# A nanobody against a TetR family regulator from Actinomadura

The target is a TetR family transcriptional regulator C-terminal domain-containing protein from Actinomadura, possibly just one domain: MTGDGARSRALLLVEFWLYGMRDYAAGWRIADWYAERRSRLARRLPERDGLTPADRAALVVALDVGLAFQHLLDPERVPAELYEKGIRALLGGVLS

The starting binder is a 123-residue nanobody: QVQLQESGGGLVQAGGSLRVSCAASGRTDGIVLIAWFRQAPGKEREFLAAMSFLFLIKYGDSVRGRFTISRDYAKNSVDLQLDGLRPEDTAVYYCAALDVEDLDNDADDYSYWGQGTQVTVSS

In silico complex, binder last:
């Protein structure tokens, strides 16, 4: 059984978020971890329709995290290919 | 501007294991999805696994439970561990990447493809 990679990553994510809510220093490290990843994406994203590159990066991260949790729990109704389709729809069109 | 290089292919006995790696170089900070495919002669390209920018992992039905996708952050690579190999797993294994700058493309195609690594499984 090799499904532990996805489930393990989801459990780790939740455990880090809970820990960050309870420990100020850990919370800042987790926030910095996300900020670094948003910054890397933002360098490649356009400013368009009133959304900065950072806004668009945050939306990508939100879609990634949100779909990962939903897909893990309900793969039949929230299929993994929705991530790619969602990214194309969200960033390839007008967002406002 | 992104180069994908697969490695780790080779000849292996049935029941054996291999790890194939997809190393990305160049301007990789826009990659939001890396996927593994394979193609045997005379067959259509088959989706194996994908890993999103952060947390989403997907496996193709035919390889669920036998193949494991993982990320090596230090090498900026996405690896596929191939366990329980069978002769029908013989194919060229490709990685592909979706970049945020190519999201306006209407084709469900990836921005970059590697040249592939051959995996041959003998009985």
């Amino acid at each position: 059984m090799t499904g532990d990679g996805a489930r393990s990553r989801a459990l780790l994510l939740v455990e880090f978020w809970l820990y960050g809510m309870r420990d100020y220093a850990a919370g800042w490290r987790i926030a910095d971890w996300y900020a670094e990843r948003r910054s890397r994406l933002a360098r490649r994203l356009p400013e368009r329709d009133g959304l900065t590159p950072a806004d668009r990066a945050a939306l990508v991260v939100a879609l990634d995290v949100g779909l990962a949790f939903q897909h893990l729990l309900d793969p039949e109704r929230v299929p993994a290919e929705l991530y790619e389709k969602g990214i194309r729809a969200l960033l390839g069109g007008v967002l406002s | 501007q992104v180069q994908l290089q697969e490695s780790g292919g080779g000849l292996v006995q049935a029941g054996g294991s291999l790890r194939v790696s997809c190393a990305a170089s160049g301007r990789t900070d826009g990659i939001v999805l890396i996927a593994w495919f394979r193609q045997a002669p005379g067959k259509e390209r088959e989706f194996l696994a994908a890993m999103s920018f952060l947390f989403l992992i997907k496996y193709g039905d035919s390889v669920r439970g036998r193949f494991t996708i993982s990320r090596d952050y230090a090498k900026n690579s996405v690896d596929l561990q191939l366990d329980g190999l069978r002769p029908e797993d013989t194919a060229v294994y490709y990685c592909a990447a979706l970049d945020v700058e190519d999201l306006d493309n209407d084709a469900d195609d990836y921005s970059y493809w590697g040249q592939g690594t051959q995996v041959t499984v003998s009985s």

The site is mostly helical. Target D64 lies among nonpolar and aromatic residues such as W33, V65, L67 and Y83, while target R43, R44 and R88 supply positive charge.

Numbering is sequential along each chain and follows no antibody scheme. Every structure and outcome here is a computed prediction, with nothing measured in a lab. Each candidate is built on, and compared with, the current lead, initially the starting design.

## CDR1 and CDR2, from target R44 to D64

D29->Y in CDR1 ranks worse. The aspartate forms salt bridges with target R43 and R44, whereas tyrosine only grazes that patch, so losing the negative charge is the likely cost.

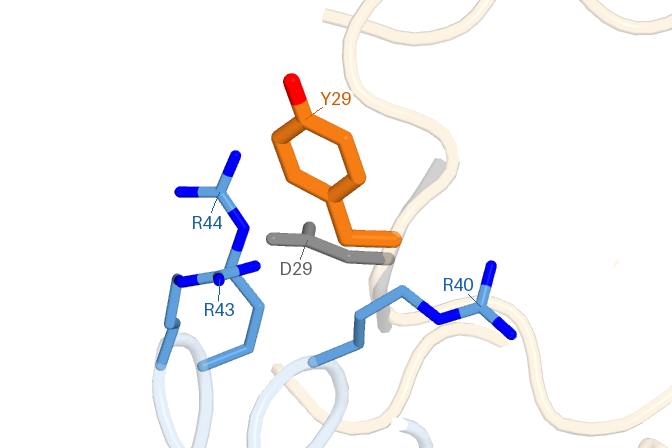
D29->Y beside target R40, R43 and R44, with the old side chain gray, the new one orange and target residues blue. Each close-up shows one of several predicted models, with close polar atoms joined by dashes; some don't hold up in repeat predictions, and the text doesn't count them.

With V32->P/L54->F, predicted affinity decreases sharply. In the lead, the V32 backbone hydrogen-bonds to target Y83, and L54 in CDR2 rests against target W33, R37, V61 and D64. The candidate cannot be placed reliably. Proline may distort the backbone or phenylalanine may crowd its neighbors, but their effects cannot be separated.

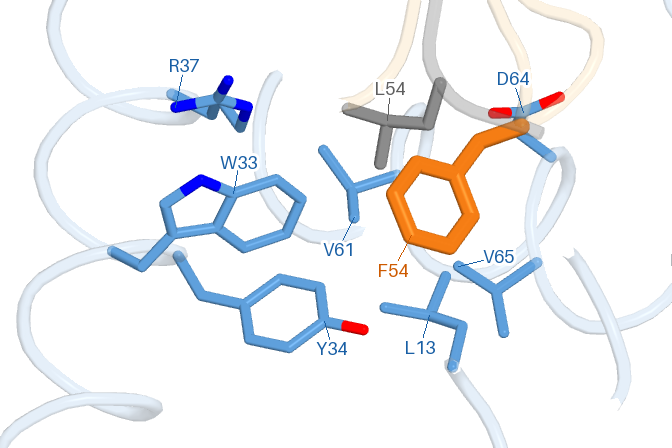
L54->F among target residues including W33, R37, V61 and D64.

S52->R in CDR2 ranks far worse. The small serine hydrogen-bonds to target D64 while tucked against Y83. With arginine, no dependable binding geometry emerges, which suggests too little room even for a charge complementary to D64.

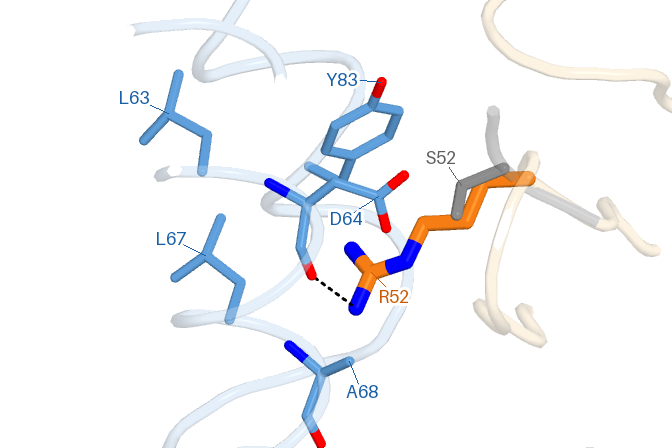
S52->R near target D64, L67 and Y83.

F55->Y/D102->E leaves the ranking about level. Y55 keeps the ring's contacts with target L13, W33 and V65 and adds a hydrogen bond to Y34, while E102 in CDR3 gives up a glancing contact with target R88. Losses elsewhere, including binder D29's salt bridge to target R44, may offset the new bond. Neither mutation is kept.

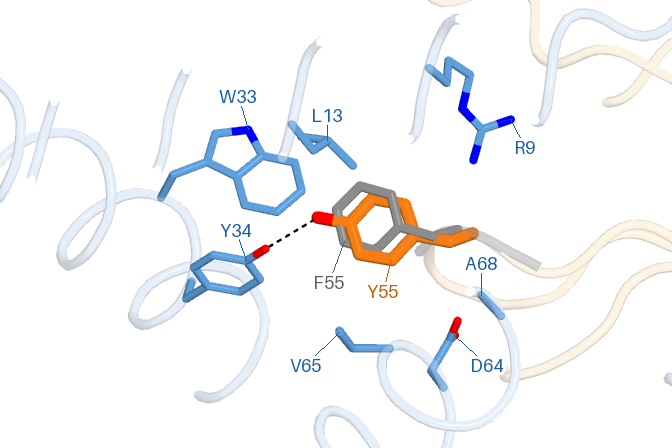
F55->Y with target L13, W33, Y34 and V65.

## Along the target helix from A80 to L91

L103->R in CDR3 weakens the modelled interaction. Leucine lies against target I87 and L91, whereas arginine ends up near target R48. Trading nonpolar contact for like-charge repulsion plausibly explains the decline.

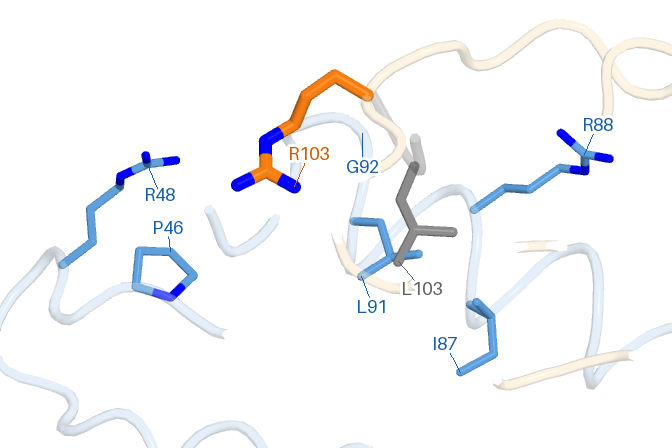
L103->R near target R48, I87 and L91.

K58->Y/L103->V ranks better and becomes the current lead. In CDR2, K58 touches target A80 and forms a salt bridge with E81. Tyrosine instead spreads across target L67, A68, H71, A80 and Y83 and hydrogen-bonds to the backbone of D64 and A68. Binder V103 stays nonpolar, meeting target R88 and L91. The ring's broader footprint is an appealing explanation, but neither mutation is tested alone.

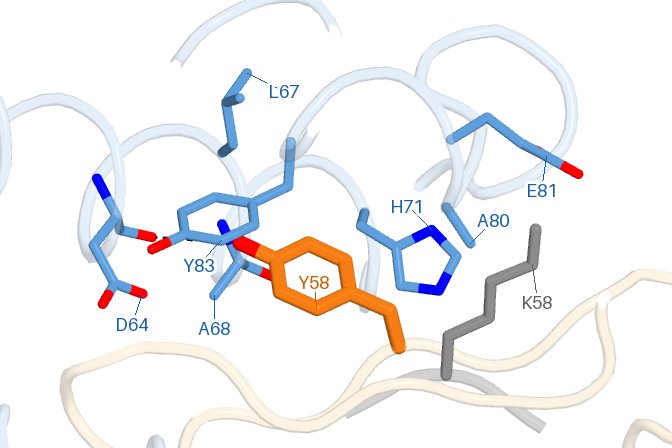
K58->Y amid target D64, L67, A68, H71, A80, E81 and Y83.

## Around target D64, R44 and R88

D29->E/S52->L ranks far worse. In the lead, D29 pairs with target R44 and S52 bonds to target D64; the candidate has no trustworthy placement. Glutamate preserves the charge, while leucine adds bulk and removes a hydroxyl, making position 52 the likelier cause.

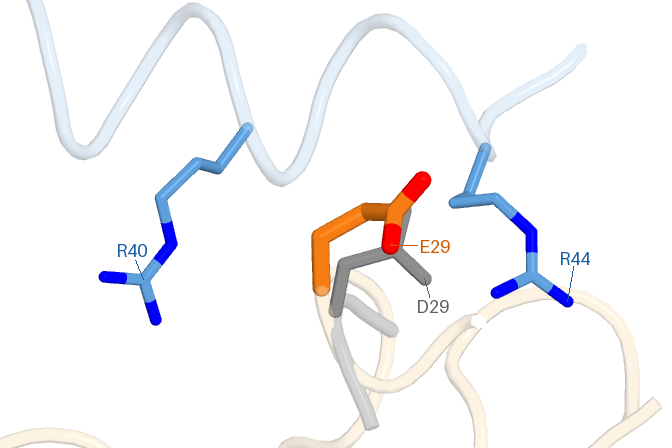
D29->E beside target R40 and R44.

Predicted affinity holds roughly steady with N105->D in CDR3, and the lead stays. The asparagine's backbone hydrogen bond to target R88 disappears and aspartate finds no lasting partner, so that bond seems dispensable.

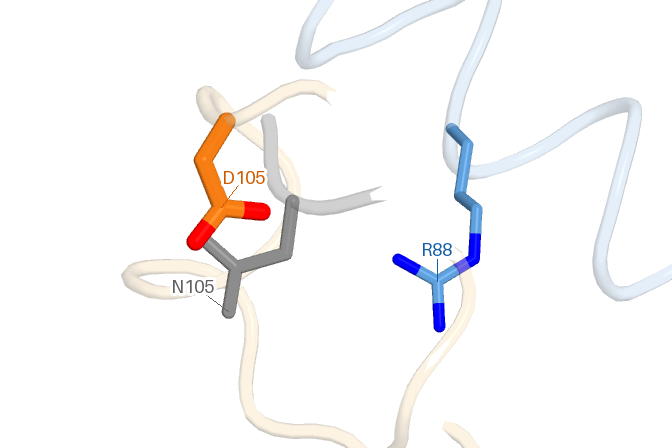
N105->D with target R88.

D109->K, also in CDR3, ranks about the same and is not adopted. Both residues hydrogen-bond to target R88 through the backbone, which probably explains why reversing the side-chain charge matters so little.

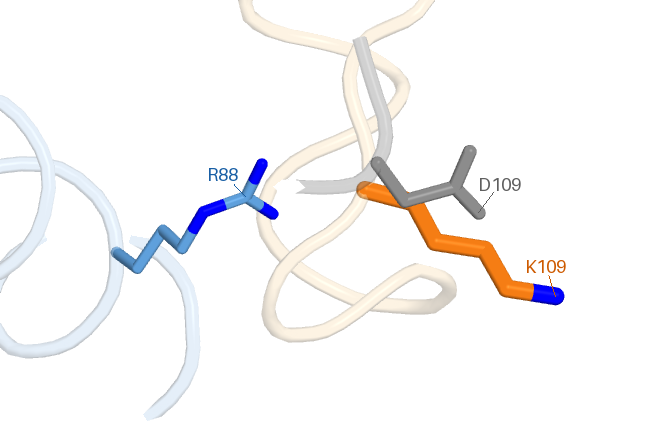
D109->K with target R88.

The modelled interaction gets weaker with S52->T. Threonine retains the hydrogen bond to target D64 and the contact with Y83, but also presses against D64. Nearby, backbone bonds from binder F53 to target D64 and from binder L54 to target R9 vanish. Even an extra methyl group appears to disturb this loop.

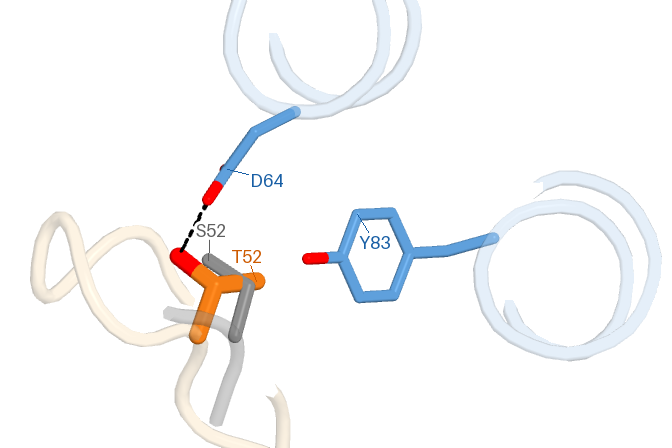
S52->T beside target D64 and Y83.

S52->K/L98->E greatly decreases predicted affinity. It replaces both the serine at target D64 and a CDR3 leucine lying against target R88, and the resulting arrangement is uncertain. Crowding at position 52 would fit the earlier candidates, although E98 may contribute.

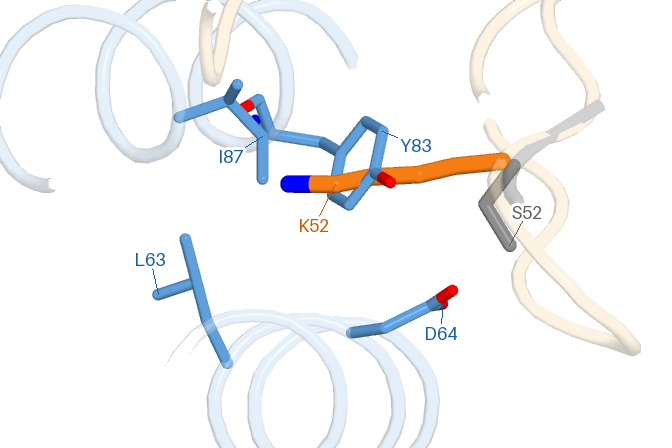
S52->K laid onto the lead's pose, near target L63, D64, Y83 and I87.

G30->D in CDR1 ranks worse. Glycine only brushes target R44, while aspartate makes a salt bridge to it. However, binder D29 and D99 lose their own bridges to that arginine, so the new acid seems to displace existing partners.

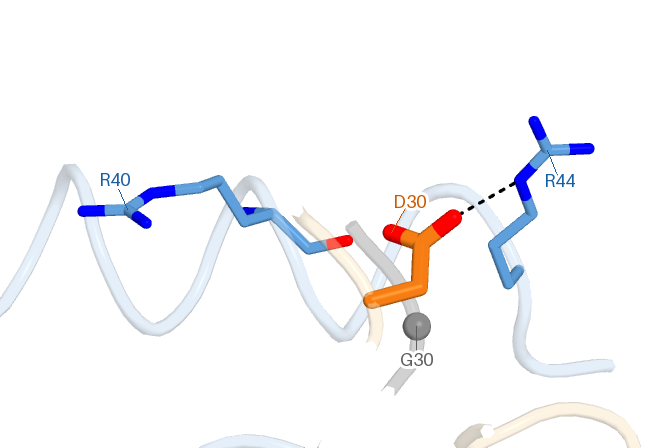
G30->D near target R40 and R44.

D109->Q makes no appreciable difference to the ranking and is set aside. The backbone bond to target R88 persists, again suggesting that this side chain matters little.

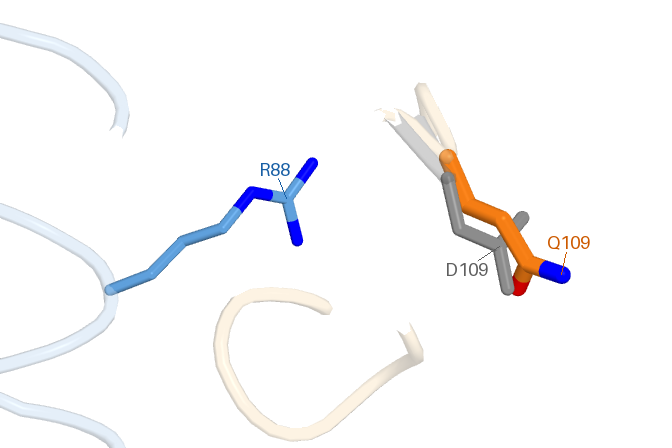
D109->Q with target R88.

## CDR2's nonpolar residues and the neighboring loops

L54->K/Y58->L makes the modelled interaction much weaker. In the lead, L54 contacts target W33, R37 and D64, and Y58 covers the surface around target A68 and Y83. The candidate settles into no reliable position. Lysine might be repelled by target R37, and leucine lacks tyrosine's ring and hydroxyl, so either could be responsible.

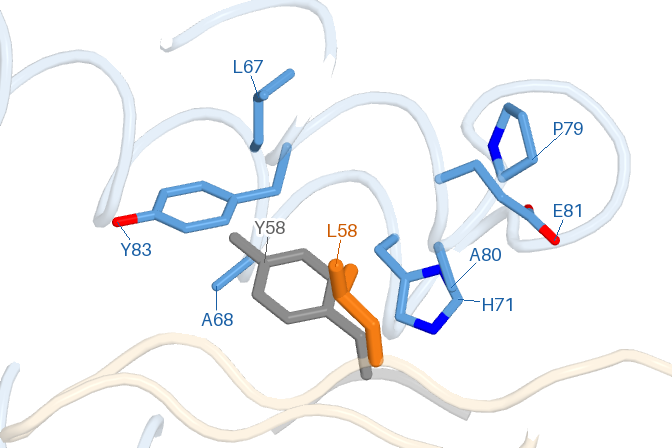
Y58->L laid onto the lead's pose, near target L67, A68, H71, A80 and Y83.

F55->L/L98->G ranks far worse. In this lead, F55 leans on target R9 and L98 on target R88. Both replacements remove nonpolar surface, and glycine may loosen CDR3, but the predicted complex is too uncertain to show what matters.

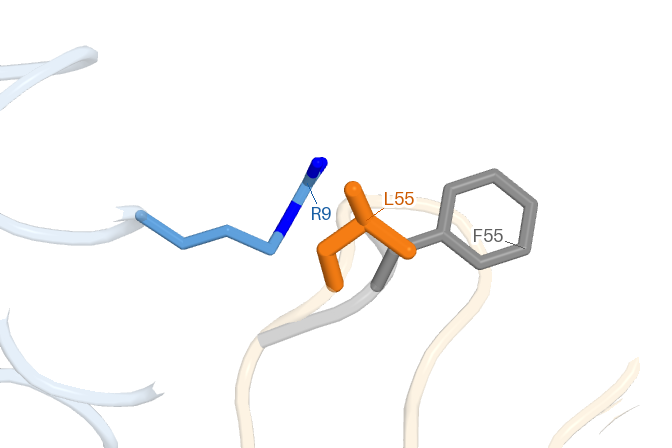
F55->L laid onto the lead's pose, beside target R9.

With D102->G, predicted affinity is essentially unchanged, and the lead stands. A backbone hydrogen bond to target R88 is lost without replacement, suggesting that it contributes little.

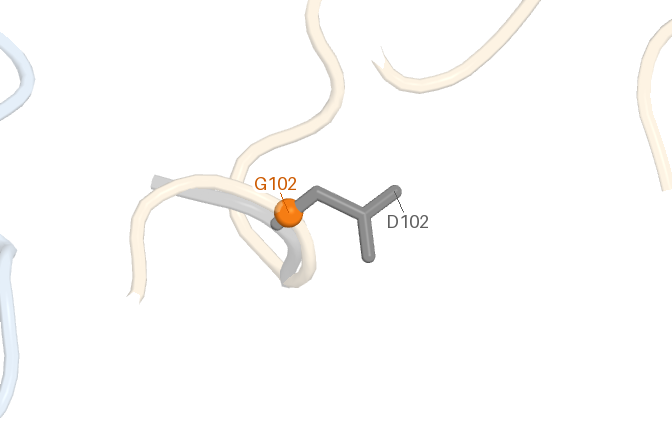
D102->G, with no target residue close enough to draw.

## CDR1 and CDR2, at and behind the contact surface

R27->D/L54->D ranks about level and is not carried forward. In CDR1, D27 removes a positive charge near target R44 and forms a salt bridge with R43. Binder D54 keeps the backbone bonds to target R9 and D64, but loses contact with W33 and R37 and brings like charge close to D64. Gains and losses may cancel, though the binder also shifts, complicating that reading.

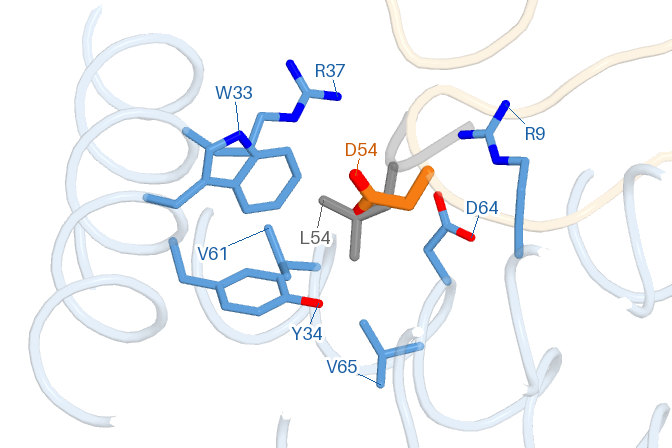
L54->D among target residues including R9, W33, R37 and D64.

I34->T in CDR1 increases predicted affinity and is kept. Neither residue makes sustained contact with the target, and elsewhere binder F55 loses its contact with target R9. The contacts do not explain the gain; an indirect effect on loop shape is possible.

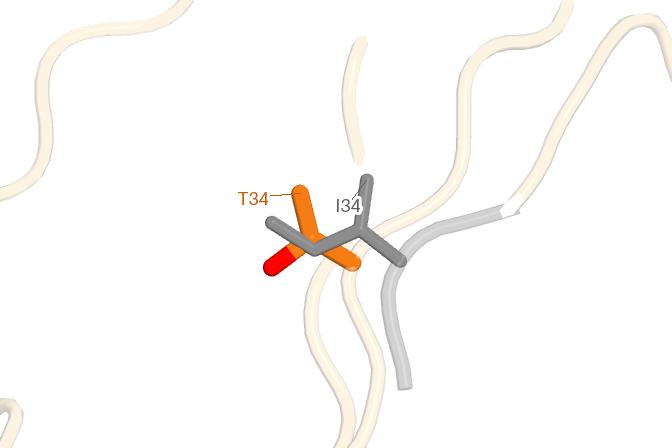
I34->T, with no target residue close enough to draw.

## What this target wants from a binder

The best design carries I34->T/K58->Y/L103->V and ranks far better than the start, with a moderately confident predicted interface: QVQLQESGGGLVQAGGSLRVSCAASGRTDGIVLTAWFRQAPGKEREFLAAMSFLFLIYYGDSVRGRFTISRDYAKNSVDLQLDGLRPEDTAVYYCAALDVEDVDNDADDYSYWGQGTQVTVSS

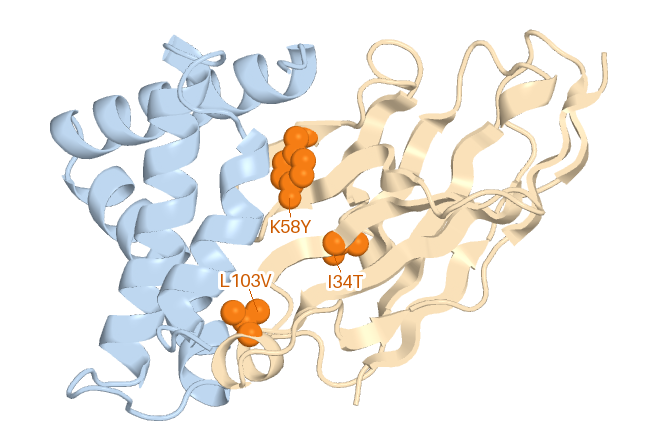
The final complex, with the target pale blue, the binder pale orange and side chains that differ from the start as orange spheres.

The predictions favor a CDR2 fitted closely around target D64, which bonds to binder S52 and the backbone of F53, L54 and F55. Serine is preferred at 52: every candidate with something larger there ranks worse. Nonpolar side chains at 53 to 56 cover the surrounding helices, with an aromatic ring apparently suiting 55, although aspartate at 54 is tolerated alongside R27->D.

Tyrosine at 58 and valine at 103 are favored as a pair, as is threonine at 34 in their company. In the final model Y58 touches only target A80 and E81, so its earlier, broader footprint deserves caution.

At target R44, the predictions favor keeping the binder's acidic D29, D99 and E101 without a competing acid at 30. They also favor a nonpolar residue at 103 against target L91, avoiding positive charge near target R48. Binder positions 102, 105 and 109 accept the substitutions tried with little change in predicted affinity.